# Mutating a nanobody against an Elemovirus 5'-3' exonuclease

The target is the 5'-3' exonuclease from Elemovirus: MNKIILIDADSMCYIGGSCEEVDQAYDKIDQAISNIISTSGASHYTLFVEKPFNNNFRKKIVKSYKVGRANKELPKFYNEIKEYLIGSWNAYGIGGYESDDVLISYYKKCKEEYPFTEVVIASMDKDLKQYPIAMFDTYYQRFGQVYNITEEEANYNLWIQVIMGDSTDSISGIKGKGIKGAESLLKGSKNHFMATCRAYRKNYGSRWQKNFIKNYVQVKLLDNLNVNIDLSEVDFNQE

The starting nanobody, numbered sequentially rather than by an antibody scheme: QVQLQESGGGLVQPGGSLRLSCAASGTLANILALGWYRQAPGKERELVASISNLGGTHYAESVEGRFTISRDNVKNTLYLQMNSLKPEDTAMYYCRDKVSGSWGQGTQVTVSS

Structure prediction before any mutation:
């Protein structure tokens, strides 16, 4: 039975600090990817990395987007590892877009083109859960567990994120609302979008639409990028 | 189980050329991520060159511009064309499938006057 695994490899670029020589980093990368492929039983795979860009579309709309990350030093071997992933593993990316936007778009196109094939995303990125996807958990304690996000869960997770924002990424959301506050705002709601809008209006008054749009653009992953699926000479046997 | 068999090693003078081959069997070529590694006496095994399942390549700095990795997916065979050989290239050369972690048995390359 054919199975495609889509591997979020961005975090792999950060392992170099534990390595004395670059070949050690390459070996760790190879082992991590091999473990994901073998544990998943996938017949086809594609890796994803964020390619360098200065013109992120979110930064064009919201100047404060991820400004807190601009001062962080790159870890040892970061560039070498990224080049290795792109060259040796053919990691995919689209300049101007973050890897999670590309990954979601790629997932959706795979499901459209290969509707009878299982497609799973290997990642620990919680932001992906705003979409109804199948995930392969890469966290060491749950490694290899596959779980599905339903449409209802995905919608709920999106509006939780719009309410909470993300202090690490300088996305304010509704000030003072953490996970419990966001859950409380949505509890019992039949329309999470409308509940979120009402909460923004209560908090921001006449400026609520501007703040809502600002936060939404930063939180919402794109799902419609024009991706090129290249799985080589794939023979997808229909079952 | 991926099975790998190297060939093409030998003795060559400095400045000469060799072409190594690695025949792969036991899995589909479209998932193999293949590489050449070498181990000189008293040294650790090191990456020489690798090639993805889709033809992307990566080279160690010490061989870039002199060595060329390629693959033939129909024959399920990996190649390493080694030009402008130096005594420092003397080593046992190994083929590896990175997806399965399988290694070949190796082929000796000796660059000597």

All structures and binding effects here are predicted by computation, not measured at the bench.

## Variant 1: I51L + K98R

Under I51L + K98R, predicted affinity for the target drops sharply. In the binder's CDR3, Lys98 forms a salt bridge with target Asp30 and hydrogen bonds to Tyr84 and Ser88. Arg98 still lies against Asp30 and Trp89, but trades those bonds for one to the Ser88 backbone. Binder Arg96 picks up a bridge to Asp30, and binder Leu28 reaches target Phe236.

CDR2 position 51 only grazes target Ser88 either way. The lost lysine bonds may matter, but the mutations cannot be separated. The starting design remains the baseline.

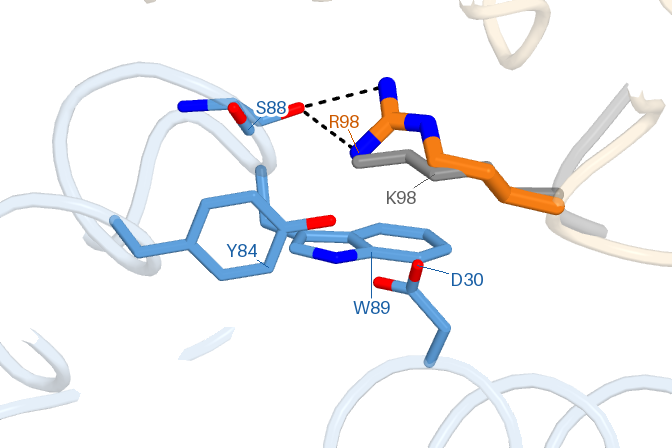
K98R, with the old side chain gray, the new one orange, and target Asp30, Tyr84, Ser88 and Trp89 blue. The close-ups each come from a single predicted structure, whose polar contacts are dashed; the text counts only contacts that most of the models share.

## Variant 2: L32Y + S50Y

The computed effect of L32Y + S50Y on binding is strongly unfavorable. In the baseline, CDR1 Leu32 brushes target Tyr45 and CDR2 Ser50 hydrogen bonds to target Ser88. The variant cannot be placed reliably, so there are no new contacts to read. Crowding by either aromatic ring is plausible.

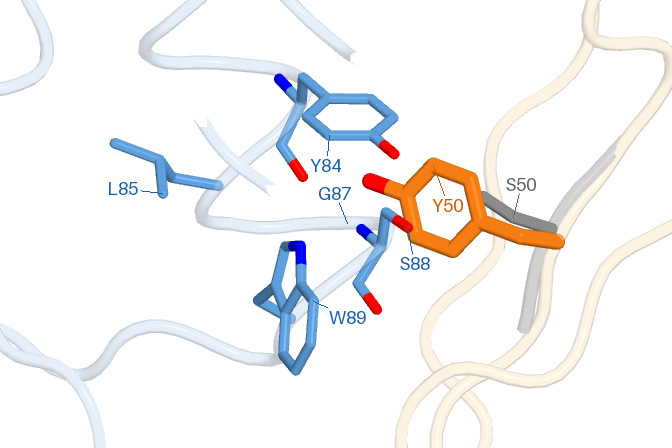
S50Y laid onto the earlier design's pose, with target Tyr84, Leu85, Gly87, Ser88 and Trp89.

## Variant 3: L54I + R96L

There is reason to expect that L54I + R96L makes binding much weaker. CDR2 Leu54 rests against target Asn90 and Asp230, while Ile54 keeps only Asn90. CDR3 Arg96 sits loosely by target Asp27 and Asp30, but Leu96 finds no consistent partner, and the binder shifts. Removing a positive charge beside these acids could contribute, as could the branching at 54.

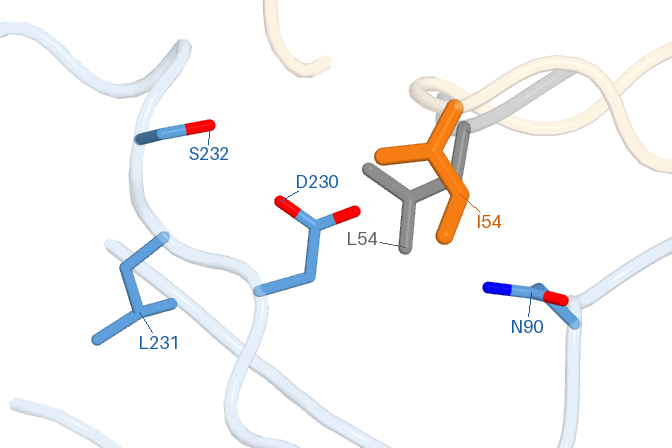
L54I with target Asn90, Asp230, Leu231 and Ser232.

## Variant 4: A33M + V99I

The A33M + V99I variant is predicted to bind better. CDR1 Ala33 contacts only target Trp89, whereas the longer Met33 also reaches Asp30 and Ser88. As the binder repositions, CDR3 residue 99 leaves target Ile37, Tyr45 and Trp89 to lie against Asp30 and Ser34, and its backbone hydrogen bond moves from Ser34 to Gln31.

Binder Leu32 gains contact with target Trp89 and Val234, and binder Ser52 bonds to the Ser88 backbone. Binder Lys98 loses its packing against Asp30 and its bonds to Tyr84 and Ser88. Better hydrophobic cover around Trp89 may outweigh those losses, though neither mutation can take sole credit. Both enter the baseline.

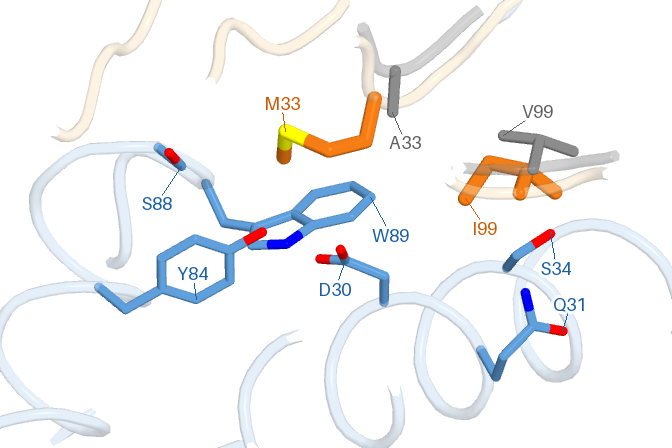
V99I and A33M, with the old binder laid onto the new pose beside target Asp30, Gln31, Ser34, Ser88 and Trp89.

## Variant 5: L54G

L54G improves modelled binding. In the current pose, binder Leu54 leans on target Asn90 and Ser232. Gly54 gives up that packing and hydrogen bonds to Asn90 through its backbone. Glycine's small size and flexibility probably let CDR2 settle against this polar target loop. L54G joins the baseline.

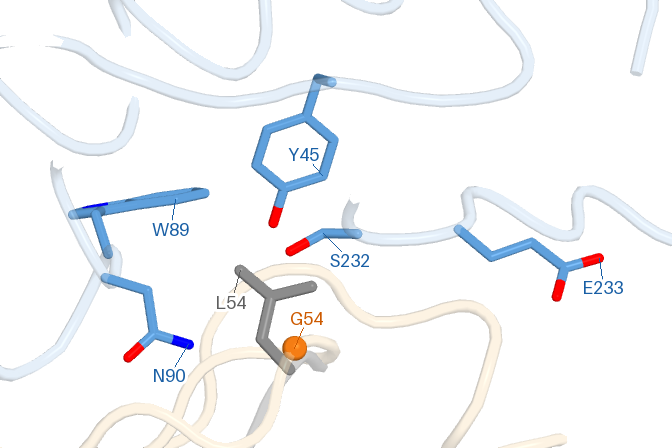
L54G with target Tyr45, Trp89, Asn90, Ser232 and Glu233.

## Variant 6: L32I + S50A

Applied to this binder, L32I + S50A is predicted to be about neutral. Binder residue 32 stays on target Trp89 but swaps Ser34 and Ile37 for Tyr45 and Val234. Ala50, lacking a hydroxyl, loses the bond to target Ser88 and only skims Tyr84, while binder Met33 loses contact with Asp30. The serine's bond seems dispensable, unless Ile32 compensates. Neither mutation is kept.

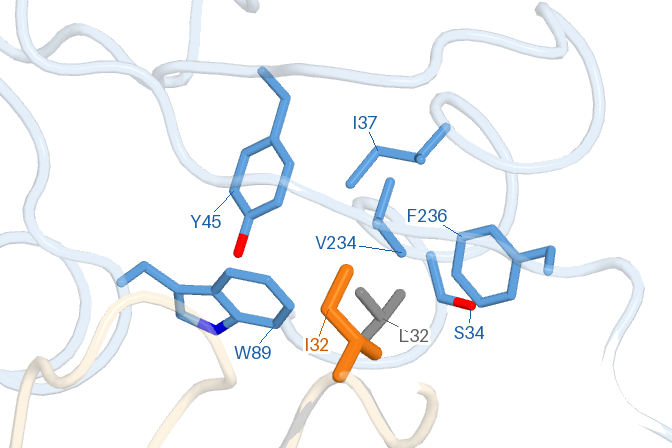
L32I with target Ser34, Ile37, Tyr45, Trp89, Val234 and Phe236.

## Variant 7: S52F

Under S52F, computed affinity falls steeply. Binder Ser52 hydrogen bonds to the backbone of target Ser88, and with Phe52 no trustworthy binding arrangement emerges. Phenylalanine cannot make that bond and is probably too large to sit so near the target's main chain.

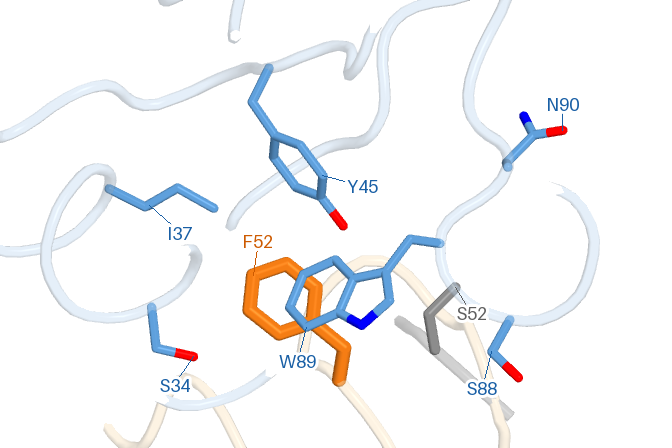
S52F with target Ser34, Ile37, Tyr45, Ser88, Trp89 and Asn90.

## Variant 8: S52E + G54T

For S52E + G54T, the predicted effect on binding is very unfavorable. Binder Glu52 hydrogen bonds to target Tyr45 and lies against Trp89, but loses the bond to the Ser88 backbone. Binder Thr54 contacts target Ser232 instead of bonding to Asn90. The new contacts apparently cannot replace the close fit of serine and glycine, although either mutation could dominate.

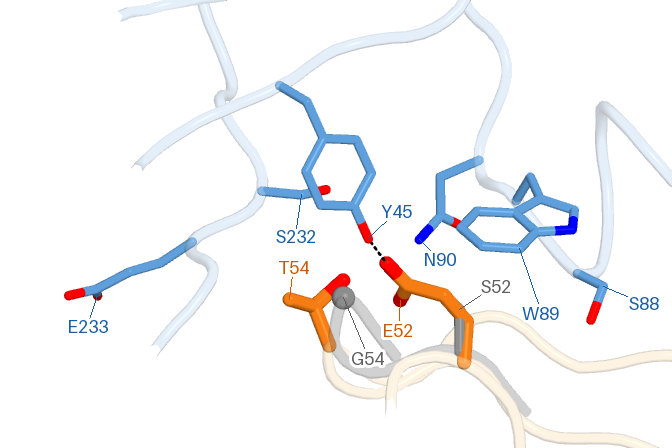
S52E and G54T with target Tyr45, Ser88, Trp89, Asn90 and Ser232.

## Variant 9: S50W

Expect S50W to make binding much weaker. It removes the binder hydroxyl that bonds to target Ser88, and the resulting complex is too uncertain to interpret. Since alanine is tolerated here in variant 6, bulk is a likelier cause than the missing bond. That also fits the tyrosine in variant 2.

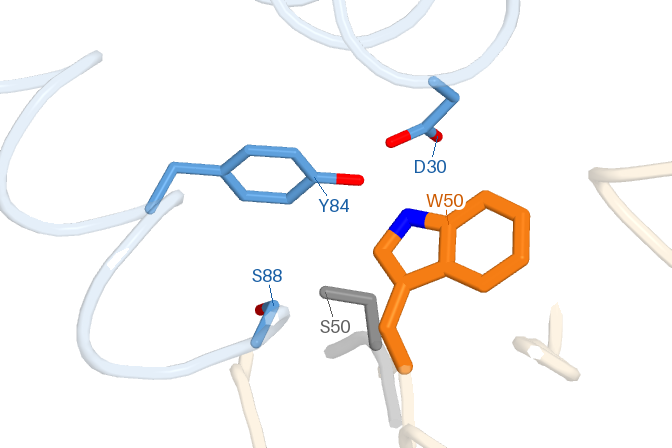
S50W with target Asp30, Tyr84 and Ser88.

## Variant 10: T57Y

The T57Y variant is predicted to bind about as well as the baseline. Both threonine and tyrosine at this CDR2 position pair their backbone with that of target Gly87 and Ser88. These hydrogen bonds need no particular side chain, which likely explains the tolerance. Thr57 stays.

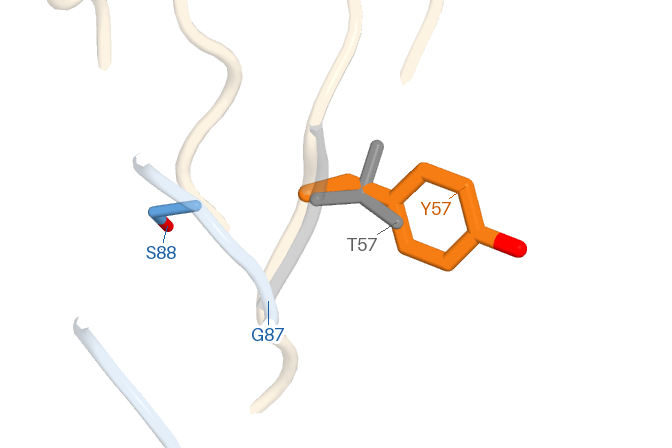
T57Y with target Gly87 and Ser88.

## Variant 11: N30T

N30T has essentially no effect on modelled binding. CDR1 Asn30 lightly brushes target Asp235, Phe236 and Asn237, and Thr30 sits more firmly against Asp235 and Asn237. Closer contact with this terminal loop seems to be worth little, and the binder keeps its asparagine.

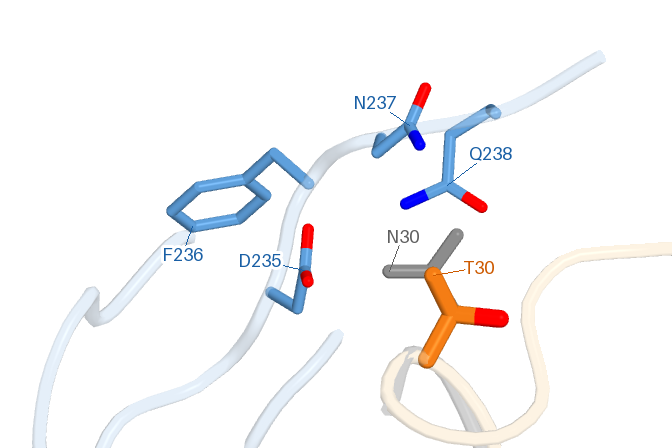
N30T with target Asp235, Phe236, Asn237 and Gln238.

## Variant 12: G56P + T57Y

In this binder, G56P + T57Y is predicted to be highly detrimental. CDR2 Gly56 hardly engages target Gly87, Ser88 and Asn90. Pro56 presses against Asn90, but binder Gly54 loses its bond to that residue, and Tyr57 pairs with Gly87 alone. T57Y by itself is neutral, so suspicion falls on proline, whose rigid ring probably distorts the loop.

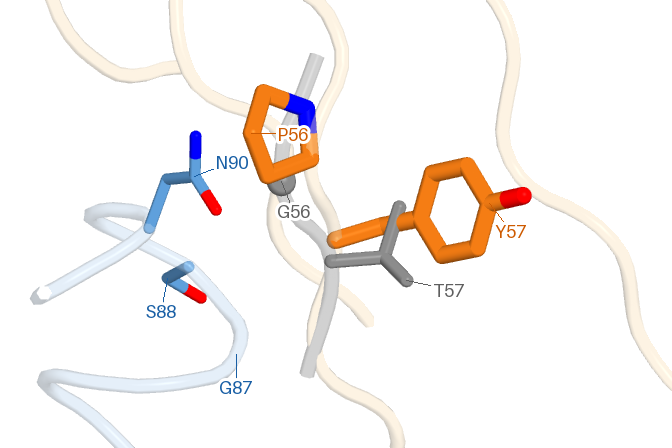
G56P and T57Y with target Gly87, Ser88 and Asn90.

## Variant 13: G55K

Under G55K, predicted affinity holds roughly steady. Binder residue 55 makes only glancing contact with target Asn90 before and after, so the lysine presumably points into solvent. The baseline is unchanged.

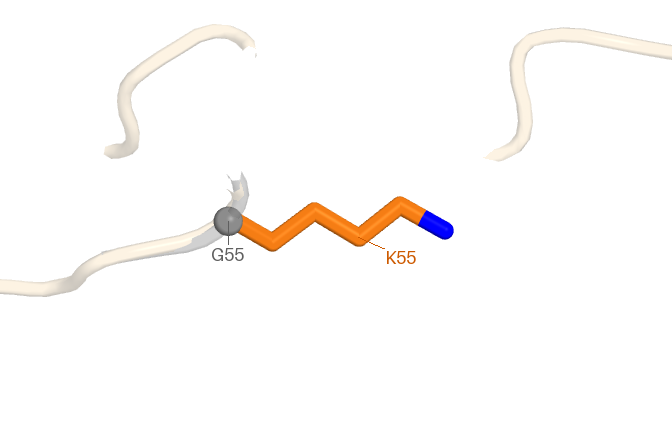
G55K, with no target residue close enough to be drawn.

## Variant 14: K98R

The computed effect of K98R on binding is negligible. Binder Lys98 now forms salt bridges with target Asp27 and Asp30, plus a backbone hydrogen bond to Gln31. Arg98 retains these, adding a bridge to Asp23 and a hydrogen bond to Tyr84. In the binder's framework, Tyr37 now touches and bonds to Asp23, while Leu47 loses its backbone bond there.

The added contacts do not explain the flat result, and Lys98 stays. Variant 1 has a different baseline, so its drop cannot simply be blamed on I51L.

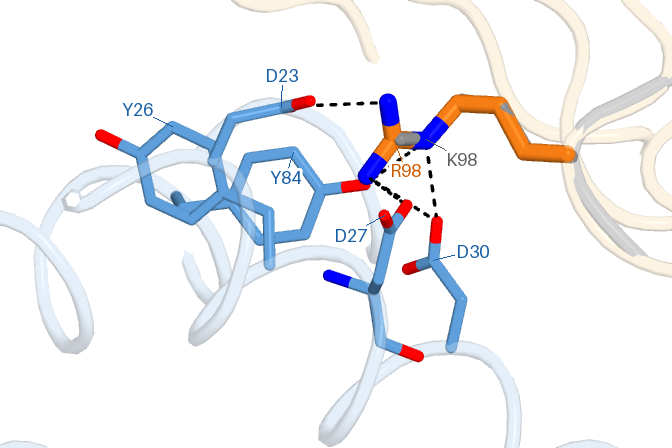
K98R with target Asp23, Tyr26, Asp27, Asp30 and Tyr84.

## What this target wants from a binder

The best design carries A33M + L54G + V99I, has a confidently modelled interface, and is predicted to bind far better than the start: QVQLQESGGGLVQPGGSLRLSCAASGTLANILMLGWYRQAPGKERELVASISNGGGTHYAESVEGRFTISRDNVKNTLYLQMNSLKPEDTAMYYCRDKISGSWGQGTQVTVSS

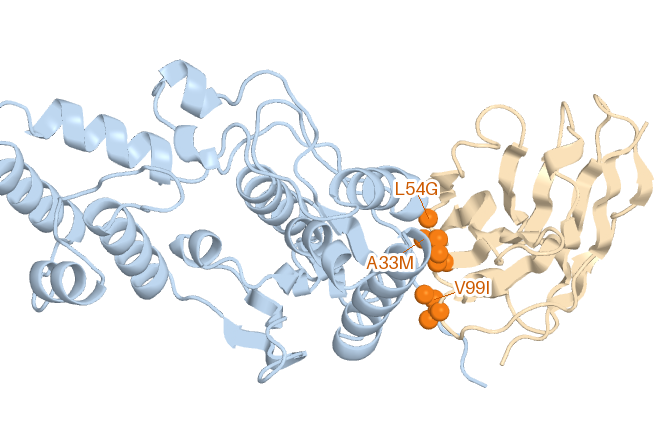
The final complex, with the target pale blue, the binder pale orange, and side chains that differ from the start as orange spheres.

The predictions favor aliphatic side chains at binder positions 32 and 33 around target Trp89, with Met33 accompanied by Ile99 against target Asp30 and Ser34. They also appear to favor positive charge facing target Asp27 and Asp30, supplied by Arg96 and either lysine or arginine at 98.

Along target Gly87 to Asn90, they favor a compact, hydrogen-bonding CDR2: a small residue at 50, serine at 52, glycine at 54 and backbone pairing at 57. Binder Leu47 and His58 against target Tyr26, and binder Asn53 against target Tyr45, also form part of the interface, though their alternatives are untested.

Binder positions 30, 55 and 57 accept the single changes tried, without predicted gain. The predictions argue against aromatic bulk at 50 or 52 and, less certainly because these changes come paired with others, against proline at 56, glutamate at 52, beta-branched residues at 54 and losing the charge at 96.